# A nanobody against a glutaredoxin domain-containing protein

The target is a glutaredoxin domain-containing protein from Verrucomicrobiota.

Target sequence: MHRNTPTLYIQSGSHACREAMAFFAQHGVSLDVRKVDDSPQNLQRLLEVTEQTETPTFVYKDCIITDFTIEEFLDEIQTYPDILRDLGLSLEALED

Starting nanobody, numbered sequentially along the chain: QVQLVESGGGLVQPGGSLRLSCAASGIDFSLSSSGWYRQAPGKQRELVARSTASGITNYADSVKGRFTISRDNDKSTVYLQMNSLKPEDTAVYYCNINYFDEETEGMYDSWGQGTQVTVSS

This is the structural model for those sequences.
Amino acid sequence: MHRNTPTLYIQSGSHACREAMAFFAQHGVSLDVRKVDDSPQNLQRLLEVTEQTETPTFVYKDCIITDFTIEEFLDEIQTYPDILRDLGLSLEALED
Amino acid sequence: QVQLVESGGGLVQPGGSLRLSCAASGIDFSLSSSGWYRQAPGKQRELVARSTASGITNYADSVKGRFTISRDNDKSTVYLQMNSLKPEDTAVYYCNINYFDEETEGMYDSWGQGTQVTVSS
């Protein structure tokens, strides 16, 4: 489970998914991006791991954040300081 | 297609300065993050400096106080000002840019081909 790159489940044409991907790219966060709308395997994996199918959904180690805006992502991820460090994110830089 | 053009490397004496440039085309540079990495012979590629799209910077400990990363969104260019150069700074320096492509709705990163920096007396 714990290993390399975080996974981001997305669907095409979603405003929230585009905003999430843009945010992670702007902050240099590497992700394994998986589209669920054209891959039955990605959708099935999302359901198995998170017990739901909403997007965007972030999965890394023991951290699962589903159906988020970036504001909600930041509120949740701050309770995982080890994961923030692995992502290279600083809450001080992001609050601006 | 994203294209990165690196320049500014060369041969310099210890204590000297160089300024590396990496010009990007084919993306909205203002929404990208970018950085400089280096690889010396026989060593792993390592981070030198990185800048988020908003200009938040991060440096390797070995270069803090001597190197400065900056960006010029109007020219779609990221720079590395290298001062007080030491022989251990000798390496091939690579530009890296992370970006989101609206058309494909995908996240990508691109690497330059590298520019040699040699610091010797």
């Amino acid at each position: 489970m714990h290993r390399n790159t975080p996974t981001l489940y997305i669907q095409s044409g979603s405003h929230a998914c585009r905003e999430a991907m843009a945010f992670f790219a702007q902050h240099g966060v590497s992700l394994d991006v998986r589209k669920v709308d054209d891959s039955p395997q990605n959708l099935q994996r999302l359901l198995e791991v998170t017990e739901q199918t909403e997007t965007p959904t972030f999965v890394y180690k023991d951290c699962i954040i589903t159906d988020f805006t970036i504001e909600e992502f930041l509120d949740e991820i701050q309770t995982y300081p080890d994961i923030l460090r692995d992502l290279g994110l600083s809450l001080e830089a992001l609050e601006d | 297609q994203v294209q990165l053009v690196e320049s500014g490397g060369g041969l310099v004496q210890p204590g000297g300065s160089l300024r590396l440039s990496c010009a990007a085309s084919g993306i909205d540079f203002s929404l990208s993050s970018s950085g400089w990495y280096r690889q010396a012979p026989g060593k792993q590629r390592e981070l030198v400096a990185r800048s988020t799209a908003s200009g938040i910077t991060n440096y390797a400990d070995s270069v803090k106080g001597r190197f400065t990363i900056s960006r010029d969104n109007d020219k779609s260019t990221v720079y590395l000002q290298m001062n007080s150069l030491k022989p251990e700074d000798t390496a091939v320096y690579y530009c890296n840019i992370n970006y989101f492509d609206e058309e494909t709705e995908g996240m990508y990163d691109s690497w330059g081909q590298g520019t040699q920096v040699t610091v010797s007396s």

All structures and outcomes here are computed, not measured.

## CDR3 and the surface around target A25

Binder E102 grazes target R18, while binder M107 rests against target M21, F24, A25, L31 and V33. Is E102P with M107I harmful or helpful?

Result: Very harmful, the prediction suggests. The variant has no reliable binding pose, so contacts cannot explain the loss or assign it to either swap. The starting design remains the running best.

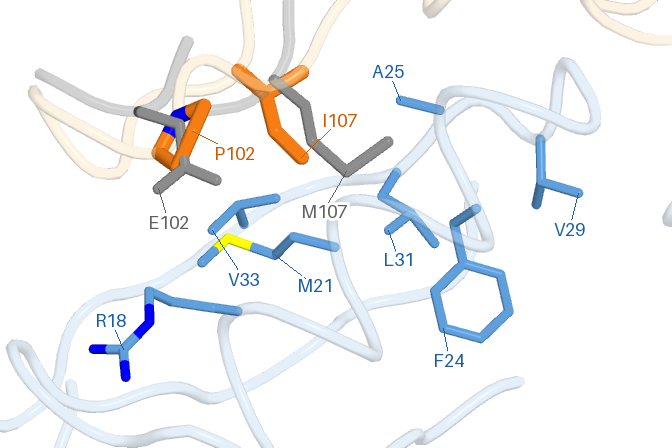
M107I and E102P with target R18, M21, F24 and V33; old side chains are gray, new ones orange and target residues blue. These views use one predicted model apiece and draw its polar contacts as dashes; only those that persist from model to model count as bonds in the text.

Binder N98 only brushes target A25 and G28, and the backbone of binder T104 hydrogen-bonds to target K35. How would N98W with T104Y affect complex formation?

Result: It is predicted to be strongly favoured, and this variant becomes the running best. W98 covers target A25, G28, V29, S30 and L31 and hydrogen-bonds to the V29 backbone, while Y104 keeps the existing backbone bond. Binder S30 and S33 gain backbone bonds to target Q26 and A25, respectively, and binder E105 loses its packing against target R18. The broad indole ring plausibly fills empty space, though either swap may contribute.

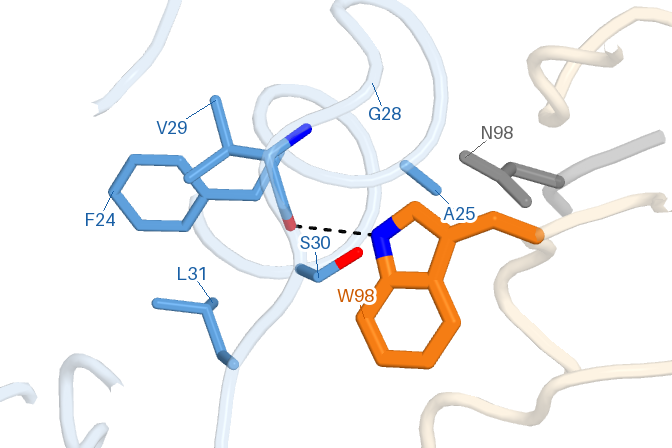
N98W with target A25, G28, V29, S30 and L31.

## The loops near target Q26 and M21

Binder A53, in CDR2, sits against target Q26, and their backbones are hydrogen-bonded. Does A53Q strengthen binding?

Result: Yes, predicted binding is stronger, and Q53 joins W98 and Y104 in the running best. The contacts are unchanged, so they do not explain the gain.

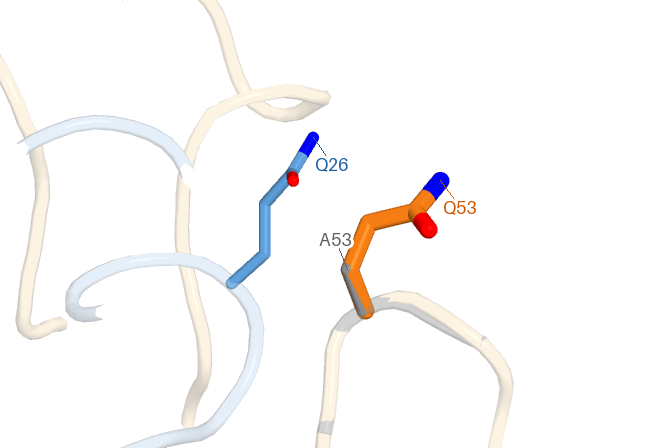
A53Q beside target Q26.

Binder S32, in CDR1, lightly touches target A25 and Q26. If we make S32L, do we lose affinity?

Result: Yes, predicted affinity falls sharply, and the swap is dropped. No dependable pose emerges. Leucine may be too bulky this close to the target helix.

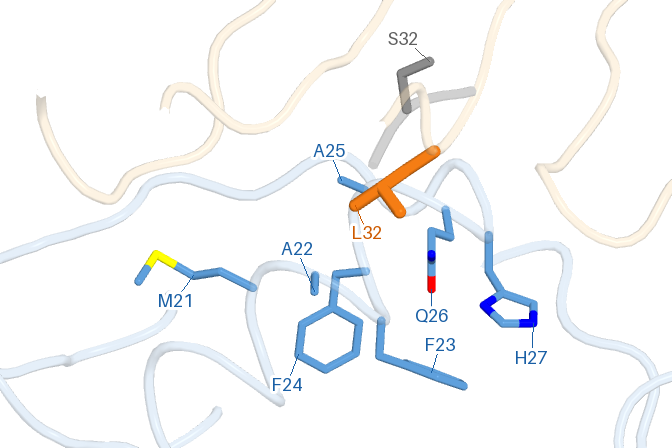
S32L, overlaid on the earlier pose, with target A22, A25 and Q26.

Binder S32 skims target A25 and Q26, and binder G106, in CDR3, just reaches target M21. What does S32M with G106M do to the strength of the complex?

Result: It greatly weakens the modelled complex and leaves the pose uncertain, so neither swap is kept. Crowding at position 32 would fit the S32L outcome, but losing a flexible glycine could also strain CDR3.

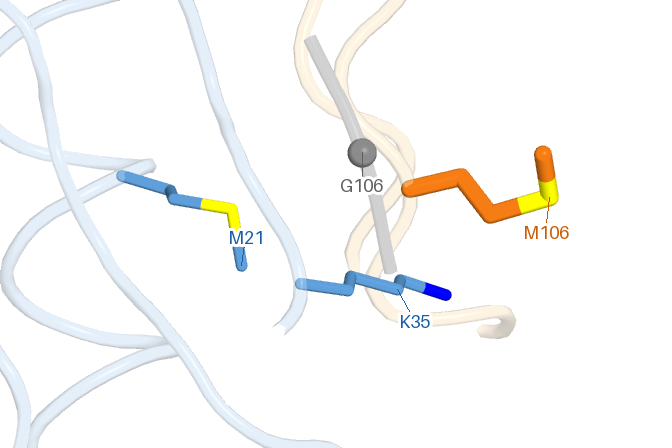
G106M with target M21 and K35.

## Along the CDR3 loop

The backbone of binder Y104 bonds to target K35. Binder E105 lies against target S12, hydrogen-bonds to the G13 backbone and forms a salt bridge with R18. Is Y104R with E105K harmful or helpful?

Result: Apparently very harmful, as computed, and the running best stands. The binder cannot be placed reliably. Added positive charge near target R18 and K35 probably replaces attraction with repulsion.

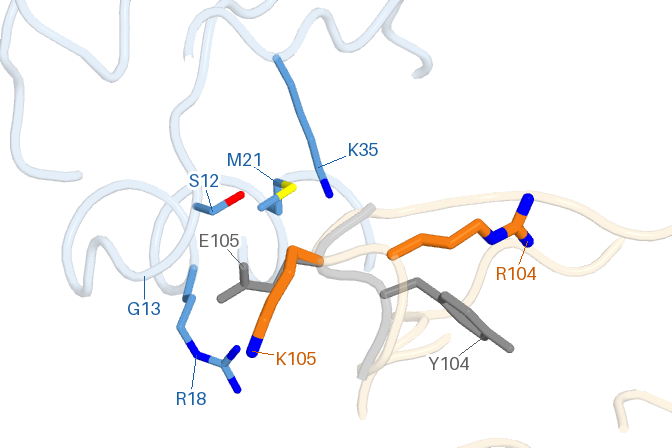
E105K and Y104R, overlaid on the earlier pose, with target S12, G13, R18 and K35.

Binder W98 covers target A25 and G28 through L31, and binder M107 meets target M21, F24, A25, L31 and V33. How would W98I with M107I affect complex formation?

Result: It is predicted to be about unchanged, and the swaps are not adopted. I98 packs against only target A25 and G28, without the V29 bond, and I107 loses target F24. Meanwhile, binder S33 gains packing with target Q26, and binder E105 a hydrogen bond to target S12. These gains may compensate, and both swapped positions stay hydrophobic.

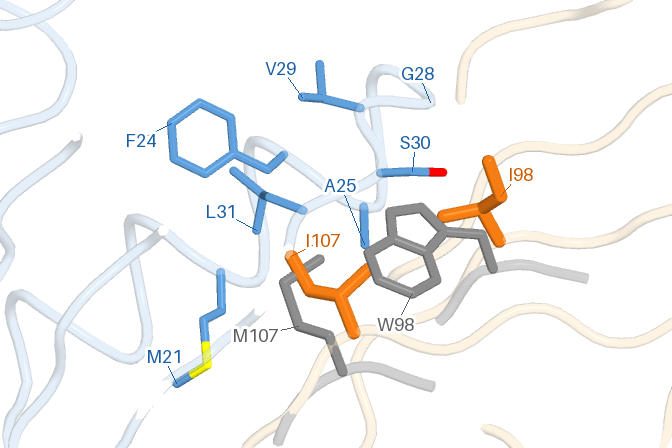
M107I and W98I with target M21, F24, A25, G28 and V29.

In the running best, binder E102 forms a salt bridge with target R18. Does E102P strengthen binding?

Result: No, predicted binding stays about the same, and E102 is retained. Proline makes no lasting target contact, so this bridge seems dispensable, perhaps because binder E105 also pairs with R18. E102P and M107I have now each been tolerated, suggesting that their earlier failure depends on their pairing or on the starting background.

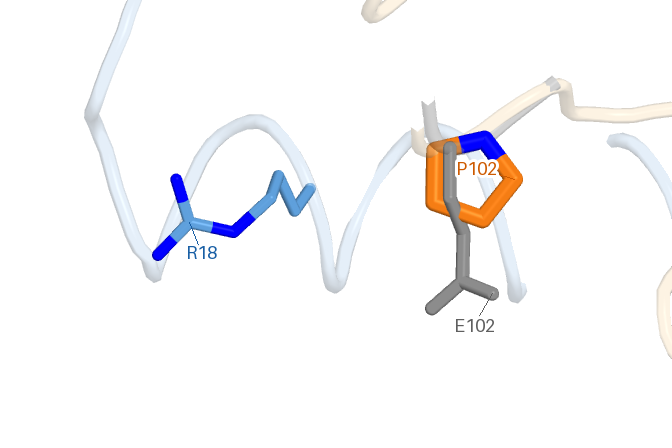
E102P with target R18.

## CDR1 and CDR3 along the target helix

Binder L31 grazes target A22, A25 and Q26, while binder F100 presses against target R18, M21 and A22. If we make L31I and F100G, do we lose affinity?

Result: Yes, a large fall is predicted, and both swaps are discarded. No clear pose is found. Removing the aromatic ring probably uncovers the helix surface, although L31I may also matter.

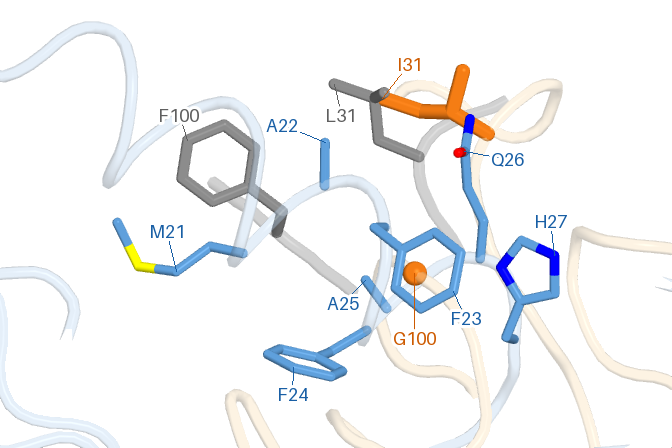
F100G and L31I, overlaid on the earlier pose, with target M21, A22, A25 and Q26.

Binder S33 hydrogen-bonds to the backbone of target A25 and G28, and binder E105 engages target S12, G13 and R18. What does S33Q with E105G do to the strength of the complex?

Result: It is expected to weaken it severely, so the running best is unchanged. The pose is unresolved. Glutamine may be too long for serine's close bonds, and glycine cannot form a salt bridge.

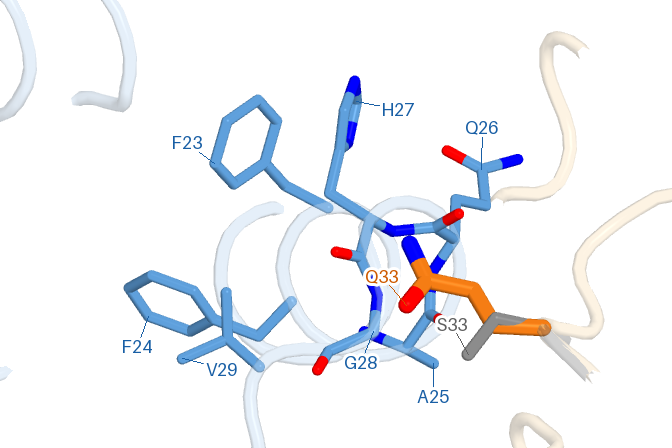
S33Q, overlaid on the earlier pose, with target A25, Q26 and G28.

Binder S33 bonds to target A25 and G28, and binder F100 covers target R18, M21 and A22. Is S33D with F100H harmful or helpful?

Result: Very harmful, by prediction, and neither swap is carried forward. There is no trustworthy pose. Aspartate may sit poorly beside backbone carbonyls, and histidine offers a more polar ring, but their effects cannot be separated.

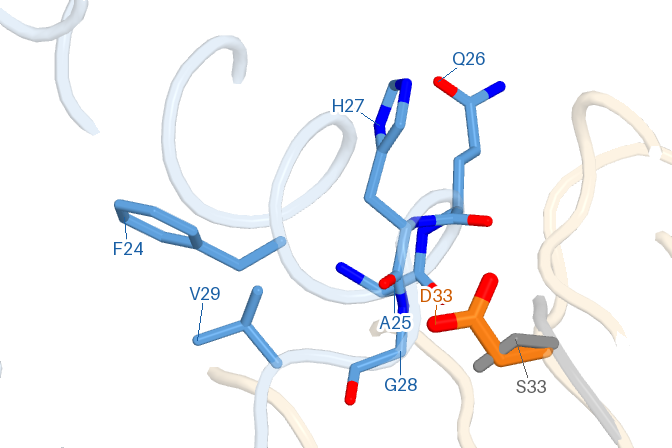
S33D, overlaid on the earlier pose, with target A25, H27 and G28.

Binder E105 contacts target S12, G13 and R18, while binder M107 occupies the hydrophobic patch around target M21, F24 and V33. How would E105F with M107R affect complex formation?

Result: It is predicted to be strongly disfavoured, with no settled pose, and the variant is set aside. Losing the acidic group and placing a charge in a greasy patch are both plausible causes.

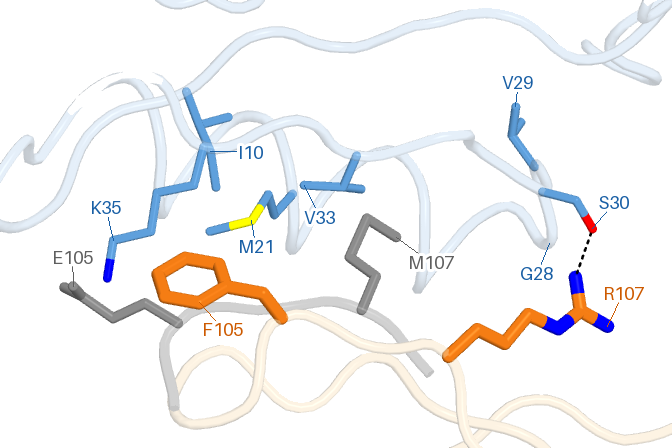
M107R and E105F with target I10, M21, V33 and K35.

Binder L31 makes only glancing contact with target A22, A25 and Q26. Does L31E strengthen binding?

Result: No, predicted binding gets much weaker, and leucine stays. E31 gains a hydrogen bond to target Q26, but binder S30 loses its backbone bond to that residue. The new bond may not repay that loss and the cost of partly burying a charge.

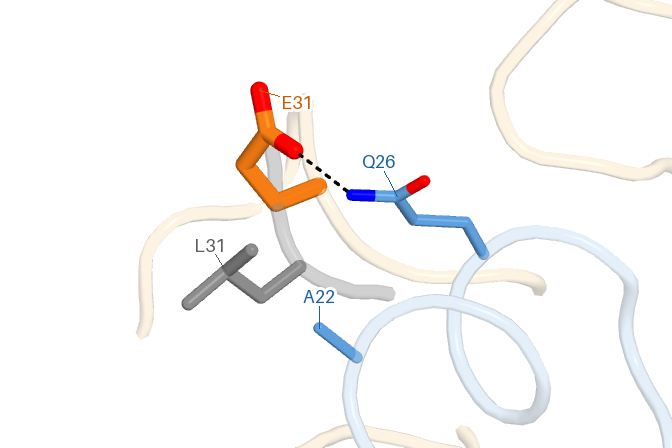
L31E with target A22 and Q26.

Binder L31 skims target A22, A25 and Q26, and binder F100 leans on target R18, M21 and A22. If we make L31R and F100L, do we lose affinity?

Result: Yes, computed affinity drops steeply, and the running best holds. No convincing pose remains. Position 31 may dislike charge of either sign, or leucine may be a poor substitute for the flat ring at position 100.

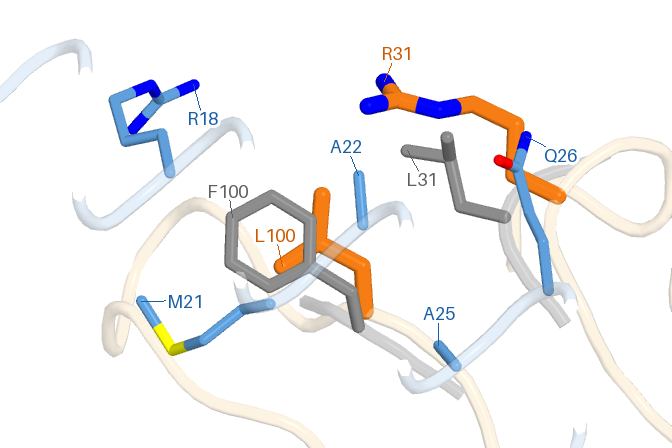
F100L and L31R, overlaid on the earlier pose, with target R18, M21, A22 and Q26.

## The target helix and its adjoining loop

Binder W98 spans target A25 and G28 through L31, bonding to the V29 backbone. What does W98N do to the strength of the complex?

Result: It weakens the modelled complex, so W98 is kept. Asparagine only brushes target A25 and G28. This reversal isolates position 98 and, together with the isoleucine variant, suggests that hydrophobic packing matters here.

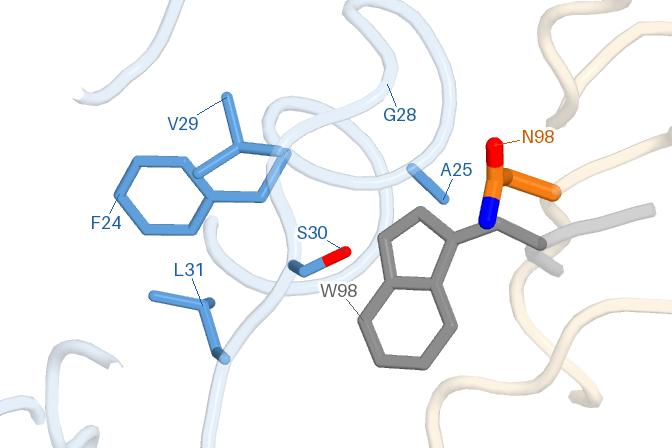
W98N with target A25, G28, V29, S30 and L31.

Binder Q53 packs against target Q26 and shares a backbone bond with it, while binder G106 grazes target M21. Is Q53S with G106F harmful or helpful?

Result: Very harmful in the model, with no reliable pose, and the swaps are rejected. Small alanine supports a bound pose at position 53, so bulk at 106 is the likelier cause, though no variant isolates it.

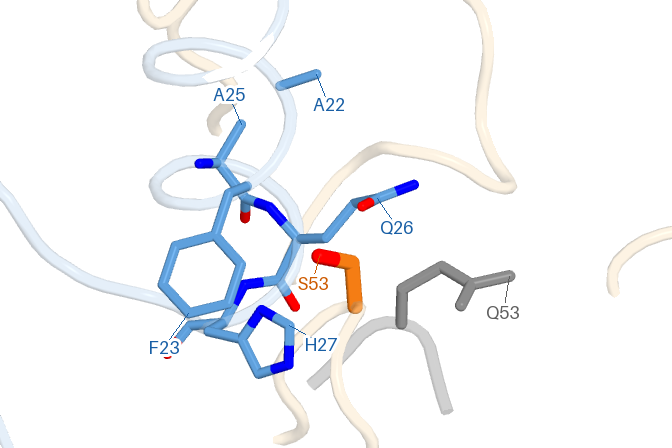
Q53S, overlaid on the earlier pose, with target A25, Q26 and H27.

## The whole interface

The best design carries A53Q, N98W and T104Y. It is predicted to bind far better than the start, with a confidently modelled interface.

Final sequence: QVQLVESGGGLVQPGGSLRLSCAASGIDFSLSSSGWYRQAPGKQRELVARSTQSGITNYADSVKGRFTISRDNDKSTVYLQMNSLKPEDTAVYYCNIWYFDEEYEGMYDSWGQGTQVTVSS

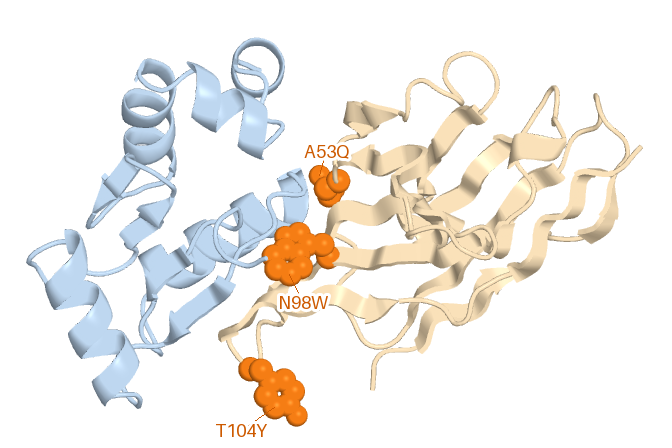
The final complex, with the target pale blue, the binder pale orange and the side chains that differ from the start as orange spheres.

What does this target want from a binder? The predictions favour hydrophobic CDR3 side chains: W98 on target A25 and the following loop, F100 on the helix at R18 to A22, and M107 on the patch around M21, F24 and V33. Isoleucines at 98 and 107 are tolerated together. They also favour acidic E105 near target R18, small S33 bonding to the target backbone, and Q53 beside target Q26. Binder Y104 bonds through its backbone, with no isolated benefit from its ring, and E102 appears optional.

The predictions argue against leucine at binder position 32, glutamate at 31 and asparagine at 98. Paired swaps also caution, less conclusively, against enlarging G106, replacing S33, F100 or E105, and putting positive charge at 31, 104, 105 or 107.